Mutating a minibinder against a Moorella DUF4258 protein

The target is a DUF4258 domain-containing protein from Moorella: MILKSFSALRPLIFKVIPHAIERFRERVDPGMSDEQIADFLFEAWKEARPLGRYVKGGGRYAGRGVVFGVERRGGVTTVVTVHGREDEFIWNRQTFRRAAARGVLRWR

The starting binder is: MSRRRRRSRVFVIIETEVARRGGRPLRVRFAIYEEDDKLVVRQLTGARVERVFKSSRSSLEELKRIAARALERVLEEDERRRR

Modelled complex:
């Protein structure tokens, strides 16, 4: 088979920006290289599920135990940030919303 | 004065599957990232991919062309190995 146009293959184009890599190290695993983080987030995205409401063009997703922010634009999927480990994020978000209604915040 | 922090790079992952003659579809994944004023292309699955030097200005269309060229080389190498 001769490949003359990449567009005919419908490739998955996935981008990870420096901010997301830095947040991943800070909040998930400080020992991973940039390449390892990008590869991890790509695999996480393939099985990701939405976690709730988000602004236009973006959202929060969970995959492989990590919560991260994604923007989809022009056929490119971009991880723009990493919020942290899923178990800590979801628990803290639900607890935070209940506590915010009563003025009590718990954050790790 | 603290040491300079290592700069994290923008990483683009491109993954595709291609049909090949007489075999299972070949899944190929590339990482494309900037290093100084050039683009580095690495194959993350299977054999190594050559570095491609490009302008630091990258559009979506240019990334597609780079990926297509890299994929052609992967398919050529695959055919040679199967003979």
């Amino acid at each position: 088979m001769i490949l003359k146009s990449f567009s005919a293959l419908r490739p998955l184009i996935f981008k990870v920006i420096p901010h997301a890599i830095e947040r991943f190290r800070e909040r998930v695993d400080p020992g991973m290289s940039d390449e390892q983080i990008a590869d991890f987030l790509f695999e996480a995205w393939k099985e990701a599920r939405p976690l709730g409401r988000y602004v236009k063009g973006g959202g929060r997703y969970a995959g492989r135990g990590v919560v991260f922010g994604v923007e989809r634009r022009g056929g490119v999927t971009t991880v723009v940030t990493v919020h942290g480990r899923e178990d800590e994020f979801i628990w803290n978000r639900q607890t935070f919303r209940r506590a915010a209604a009563r003025g009590v915040l718990r954050w790790r | 004065m603290s040491r300079r922090r290592r700069r994290s790079r923008v990483f683009v992952i491109i993954e595709t599957e291609v049909a090949r003659r007489g075999g299972r579809p070949l899944r190929v994944r590339f990482a494309i990232y900037e290093e100084d004023d050039k683009l580095v292309v690495r194959q993350l699955t299977g054999a190594r991919v050559e570095r491609v030097f490009k302008s630091s200005r990258s559009s979506l269309e240019e990334l597609k062309r780079i990926a297509a060229r890299a994929l052609e080389r992967v398919l050529e190498e695959d055919e040679r190995r199967r003979r």

All structures and binding effects below are predicted by computation, and none has been measured.

Trial 1. R9D/R42S replaces arginines in the binder's first and third strands. Their contacts are unknown because the starting design cannot be placed reliably on the target. Assume this pair is introduced. Is binding predicted to drop?

Result: Yes, it is predicted to drop. Placement remains uncertain, so no contact explains the loss.

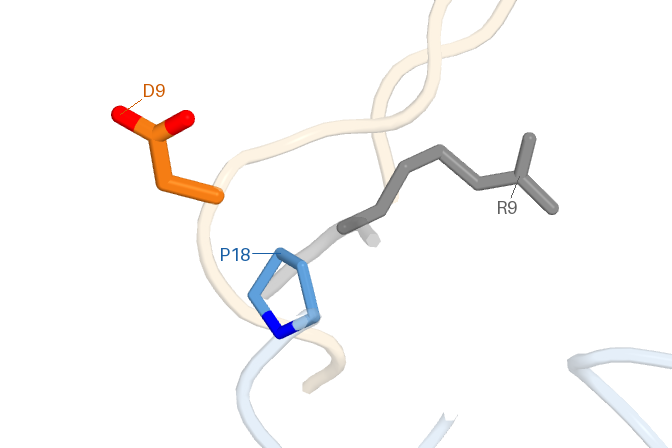
R9D near target Pro18, with the old binder overlaid on the new pose, the old side chain gray, the new one orange and target residues blue. Only one of the repeated predictions is pictured each time, with dashes for its possible hydrogen bonds; the description keeps to bonds found in a majority of the models.

Trial 2. F11Y/I14E/L60I changes the first strand and second helix, again at residues without known partners. Is this variant predicted to bind less or more avidly than the running best?

Result: Less avidly, and still without a trustworthy pose. A charge replacing the hydrophobic Ile14 could be costly, but the mutations cannot be separated.

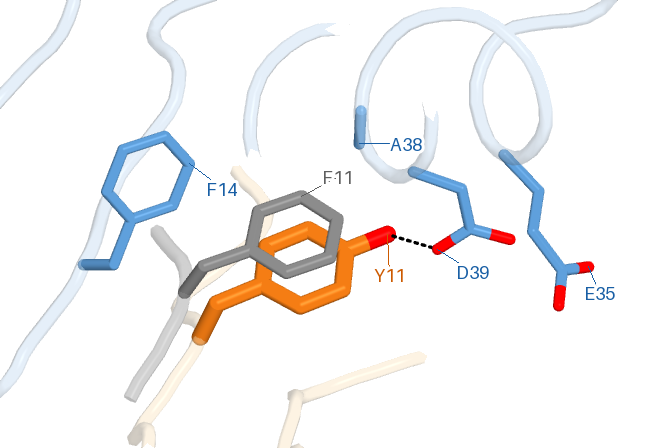
F11Y near target Phe14, Glu35, Ala38 and Asp39, with the old binder overlaid on the new pose.

Trial 3. R7P/E15R alters the first helix and first strand, whose contacts are still undefined. Does it compromise predicted binding?

Result: Yes, it does, and no clear binding mode emerges. Proline may disturb the helix, or the charge reversal may be unfavorable.

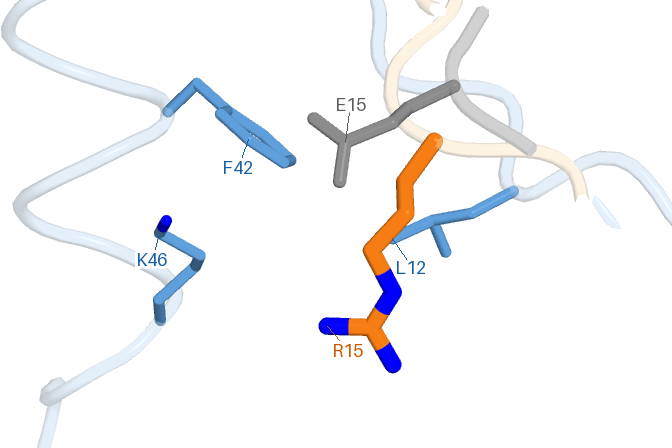
E15R near target Leu12, Phe42 and Lys46.

Trial 4. L60Q/L75V replaces leucines in the second helix, neither with an established contact. With these in place, is binding predicted to drop?

Result: No, it is predicted to stay about level. The pose is still unsettled, so this says little about either position, and the starting design remains the running best.

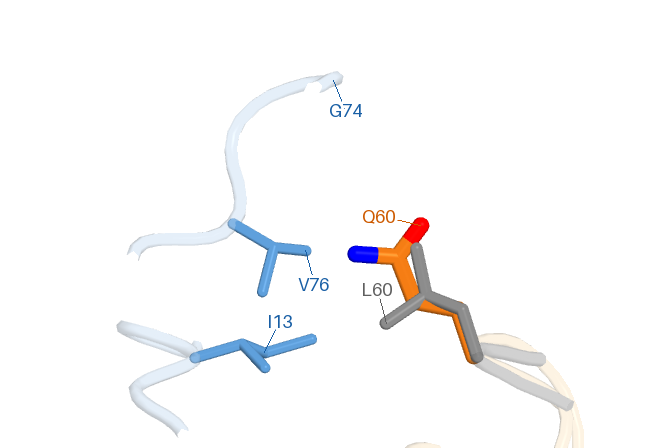
L60Q near target Ile13, Gly74 and Val76.

Trial 5. L63I swaps a second-helix leucine with no known partner for its isomer. Should we expect weaker or stronger binding than for the running best?

Result: Stronger binding is predicted, and L63I is carried forward. The binder can now be placed on the target, yet Ile63 makes no consistent contact with it. The benefit may be indirect, perhaps through packing within the binder.

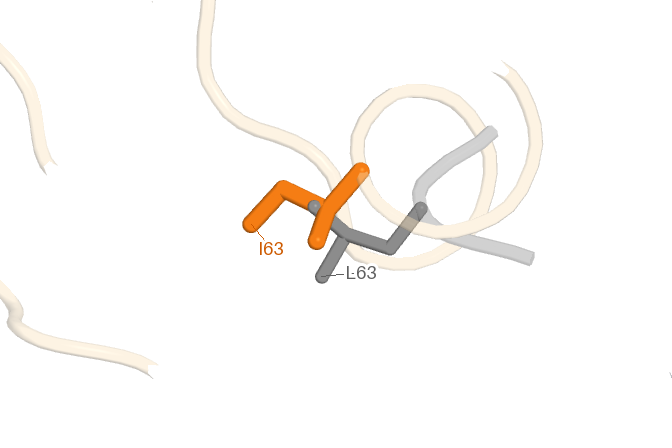
L63I, with no target residue near enough to be drawn.

Trial 6. S8N/F11Y changes a loop and the first strand. Ser8 rests against target Pro18. Phe11 forms a backbone hydrogen bond with target Val16 and lies against target Ile21, Asp34, Glu35 and Ala38. Does this pair compromise predicted binding?

Result: No, it is a large predicted improvement, and both mutations are kept. Asn8 and Tyr11 have the same partners as their predecessors, so the contacts do not explain the gain. Tyrosine's hydroxyl may suit a partly polar site, but F11Y also appears in the unfavorable trial 2 and is never tested alone.

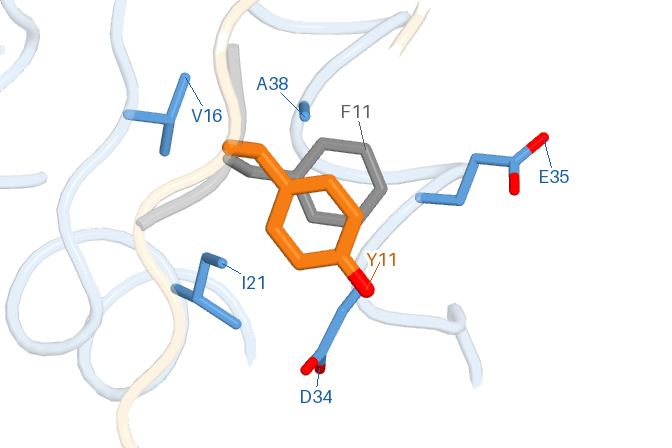
F11Y among target Val16, Ile21, Asp34, Glu35 and Ala38.

Trial 7. V12S/E72Y replaces Val12, which leans on target Lys15 from the first strand, and Glu72, which grazes target Leu3 from the second helix. Assume both changes are made. Is binding predicted to drop?

Result: Yes, it is predicted to drop sharply, and the pose becomes unreliable. Serine favors strands less than valine and offers less surface to lysine's hydrocarbon stem, though the bulky tyrosine could also be responsible.

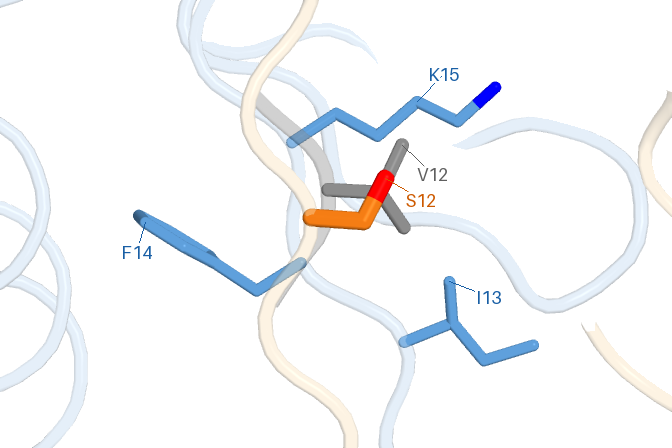
V12S near target Ile13, Phe14 and Lys15.

Trial 8. L44G/L71V/E72L changes a loop and the second helix. Leu44 lies against target Glu35 and Asp39, Leu71 meets target Phe6, and Glu72 brushes target Leu3. Is the variant predicted to bind less or more avidly than the running best?

Result: Much less avidly. Gly44 and Leu72 hold no lasting contacts, and Val71 meets target Leu9 in place of Phe6. Asn8 also leaves target Pro18, and Arg42 stops resting on target Glu35. Shrinking the leucines plausibly loosens the fit across the interface.

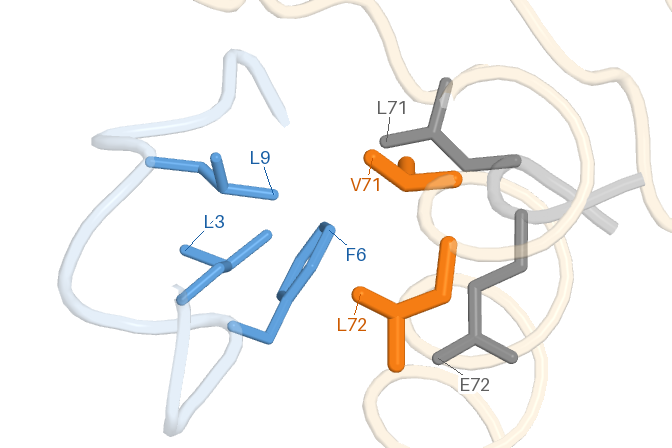
L71V/E72L near target Leu3, Phe6 and Leu9.

Trial 9. A19P puts proline in the loop after the first strand, where Ala19 has no regular contact with the target. Does it compromise predicted binding?

Result: Yes, it does. Pro19 only skims target Leu9, while the binder's Val18 loses its contact with that residue and Leu44 loses target Glu35. In this design, a stiffer loop may pull other residues out of position.

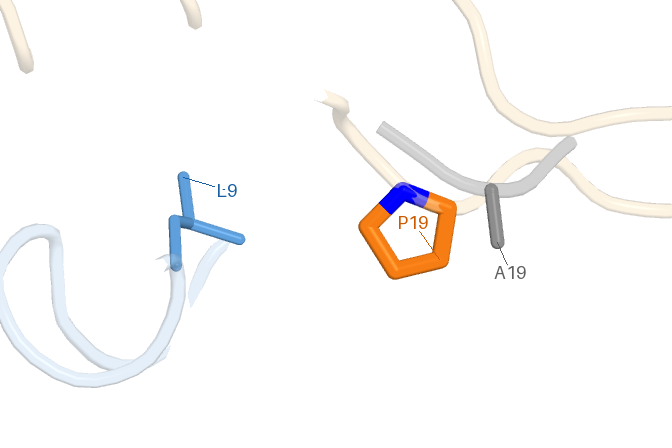
A19P beside target Leu9.

Trial 10. R3E/V10T/E72Q spans three elements. Arg3 in the first helix has no stable partner, Val10 in the first strand lies against target Lys15, and Glu72 lightly touches target Leu3. With all three replaced, is binding predicted to drop?

Result: No, it is predicted to rise, and all three are carried forward. Glu3 remains unengaged, and Thr10 keeps valine's contact. Gln72 hydrogen-bonds to the backbone of target Met1 and Leu3, and Arg29 now rests on target Glu43. Glutamine's amide can donate hydrogen bonds that glutamate's carboxylate cannot, a plausible contribution that this trial does not isolate.

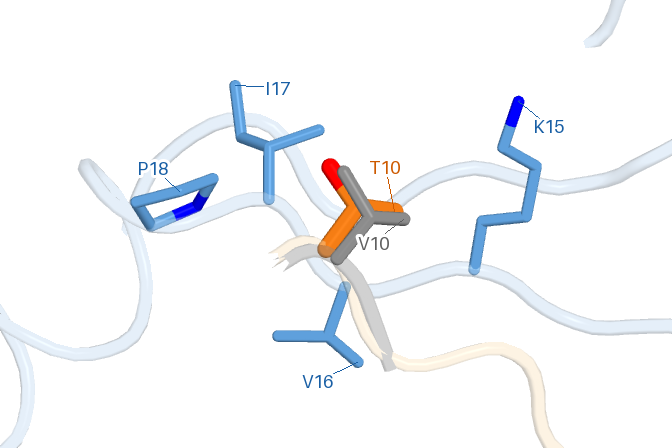
V10T near target Lys15, Val16, Ile17 and Pro18.

Trial 11. N8L/L44V/Q72L replaces Asn8 at target Pro18, Leu44 at target Glu35 and Asp39, and Gln72, which bonds to the backbone of target Met1 and Leu3. Should the variant bind less or more avidly than the running best?

Result: Far less avidly, by prediction, and it cannot be positioned with confidence. Leucine cannot make Gln72's side-chain hydrogen bonds, and valine has a shorter reach than Leu44, but any of the three changes could matter.

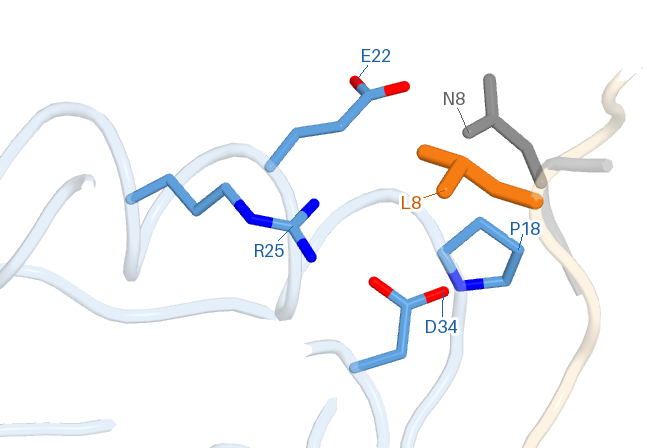
N8L near target Pro18, Glu22, Arg25 and Asp34.

Trial 12. L44H changes only the loop leucine lying against target Glu35 and Asp39. Does it compromise predicted binding?

Result: Yes, severely, and the binder no longer has a dependable pose. Histidine might seem suited to acidic neighbors, but leucine probably fits their hydrocarbon portions better than a flat, polar ring does. It may also support the binder's own fold.

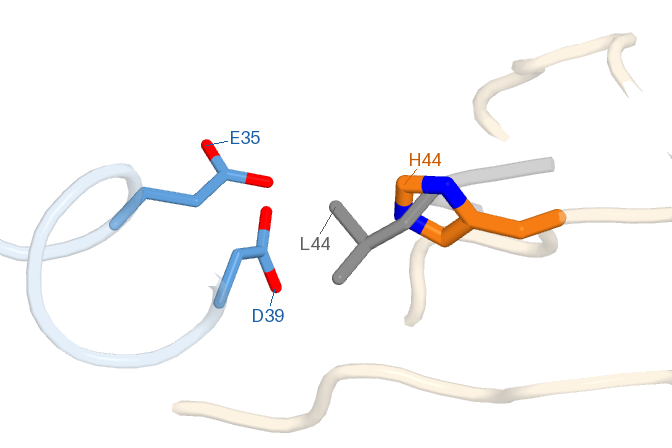
L44H beside target Glu35 and Asp39.

Trial 13. N8F/L75A enlarges Asn8, which sits against target Pro18, and trims Leu75, which grazes target Met1 from the second helix. Assume both are introduced. Is binding predicted to drop?

Result: Yes, a large drop is predicted, with no credible placement. Phenylalanine may crowd the loop, or alanine may remove useful hydrophobic surface.

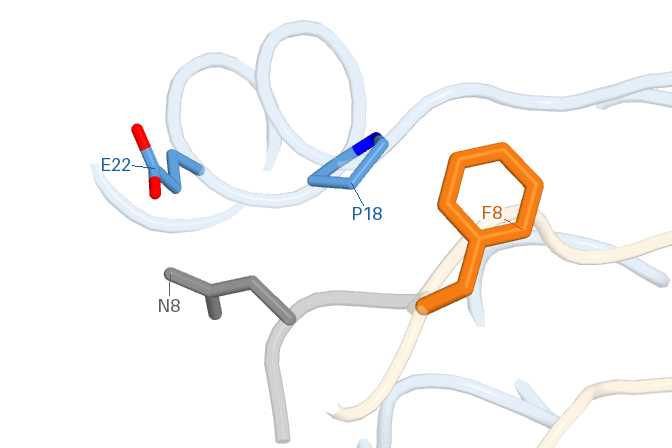
N8F near target Pro18 and Glu22, with the variant overlaid on the earlier design's pose.

Trial 14. I13S/L44Y changes the first strand and revisits Leu44, beside target Glu35 and Asp39. Ile13 forms a backbone hydrogen bond with target Phe14 and nestles against target Phe14, Ala38 and Phe42. Is the variant predicted to bind less or more avidly than the running best?

Result: Much less avidly. Ser13 keeps the backbone bond and both phenylalanines but loses Ala38, and Tyr44 finds no steady partner. Arg29 loses its salt bridge and packing with target Glu43, although it also moves clear of target Lys46. Thr10 gains target Ile17 and Gln72 gains target Ile2. These gains apparently cannot offset poorer filling of the hydrophobic patch and the loss of Leu44.

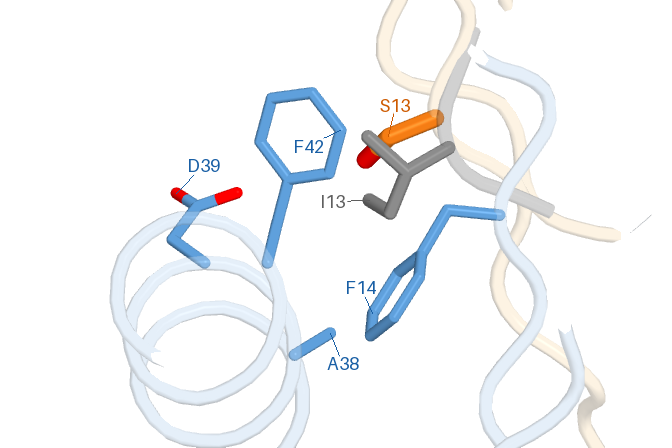
I13S among target Phe14, Ala38, Asp39 and Phe42.

Trial 15. L44D/L75P replaces Leu44, against target Glu35 and Asp39, and Leu75, at the edge of target Met1. Does this pair compromise predicted binding?

Result: Yes, heavily. Neither new residue stays in contact, and Tyr11, Arg29 and Lys64 lose their packing against target Ile21, Glu43 and Ile13, respectively. Aspartate is probably repelled by the acidic patch, and proline may distort the second helix.

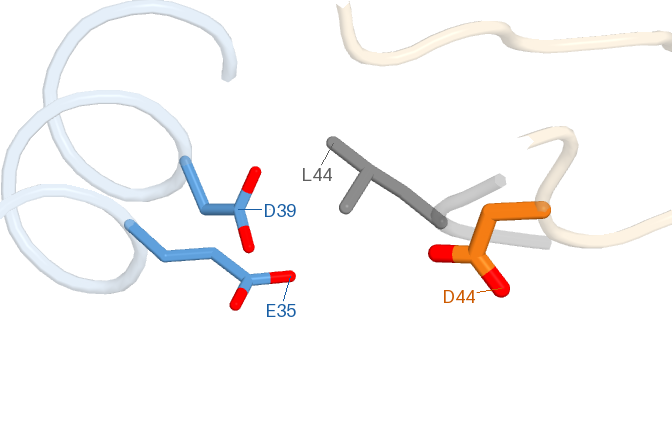
L44D beside target Glu35 and Asp39.

Trial 16. R29P changes the second strand. Arg29 forms salt bridges with target Asp39 and Glu43, lies against target Phe42 and Glu43, and comes close to the similarly charged target Lys46. With proline here, is binding predicted to drop?

Result: Yes, it is predicted to fall steeply, and the pose becomes uncertain. Proline removes both the positive charge and a backbone hydrogen-bond donor, so the interface and the binder's sheet probably both suffer.

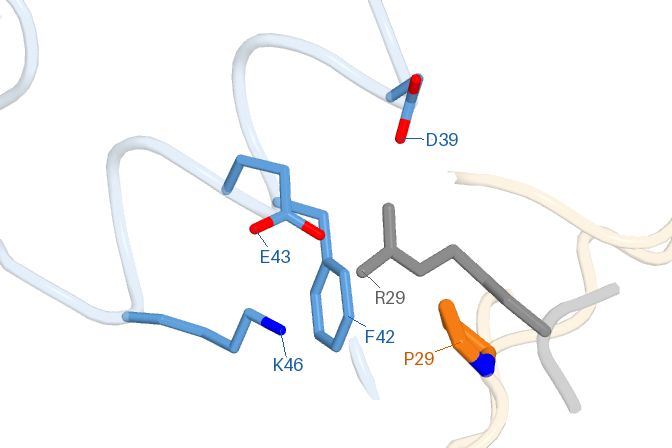
R29P near target Asp39, Phe42, Glu43 and Lys46.

Trial 17. A19P/R29K replaces Ala19, which now brushes target Met1, and Arg29, which bridges target Asp39 and Glu43 and lies near target Phe42 and Lys46. Is the variant predicted to bind less or more avidly than the running best?

Result: More avidly, and both mutations are kept. Lys29 retains the salt bridges and the Phe42 contact, though not the packing on Glu43, and no longer approaches Lys46. Pro19 skims target Met1 and Leu9, and Leu75 settles against target Leu3. Reduced repulsion is a reasonable explanation. A19P alone is unfavorable in trial 9, but the binder has changed since, so the credit cannot be assigned to R29K alone.

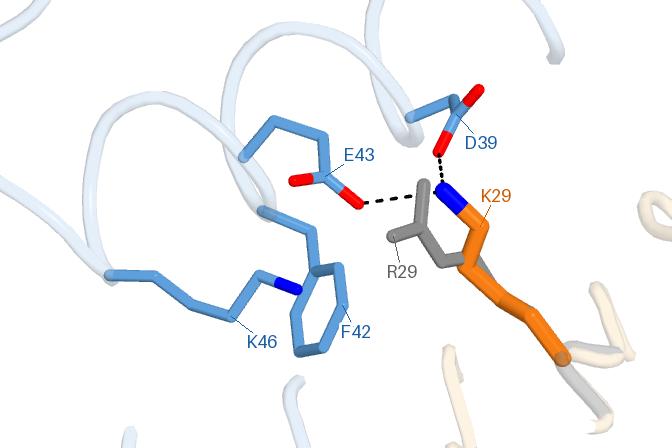
R29K near target Asp39, Phe42, Glu43 and Lys46.

The best design overall carries R3E/S8N/V10T/F11Y/A19P/R29K/L63I/E72Q. It has a confidently modelled interface and is predicted to bind far better than the start.

Its sequence is: MSERRRRNRTYVIIETEVPRRGGRPLRVKFAIYEEDDKLVVRQLTGARVERVFKSSRSSLEEIKRIAARALQRVLEEDERRRR

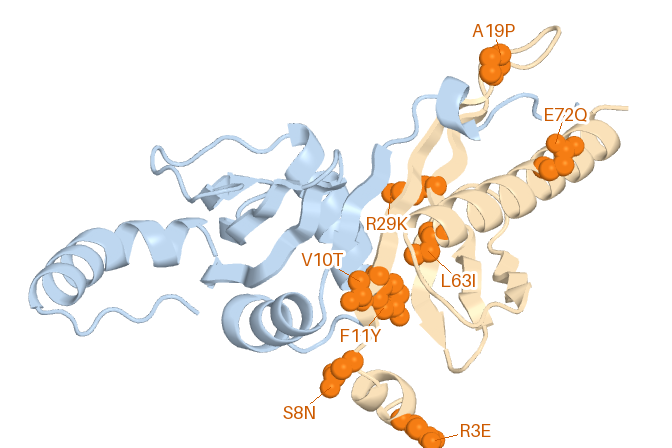
The final complex, with the target pale blue, the binder pale orange and side chains that differ from the start as orange spheres.

For this target, the predictions favor a binder strand whose backbone pairs through Tyr11, Ile13 and Glu15 with target Val16, Phe14 and Leu12. Along it, the best design has an aromatic ring at 11 and branched hydrophobic side chains at 12 to 14, with Ile13 covering target Phe14, Ala38 and Phe42. Glu15 adds a salt bridge to target Lys46.

Against the target's acidic helix, the predictions favor a positive charge at binder position 29 that reaches Asp39 and Glu43 while avoiding Lys46. Binder Arg42 pairs with target Glu35, and leucine is preferred at 44, where every variant with a replacement fares far worse. On the binder's second helix, Ala67, Ala68, Leu71 and Leu75 supply hydrophobic surface for target Phe6 and Leu3, while Gln72 hydrogen-bonds to the target's N-terminal backbone. Isoleucine at 63 appears to help indirectly.

The predictions argue most directly against histidine at binder position 44 and proline at 29. With less certainty, since these changes come in groups, they also disfavor large hydrophobic residues at 8 or 72, serine at 12 or 13, a smaller side chain at 71, and alanine or proline at 75.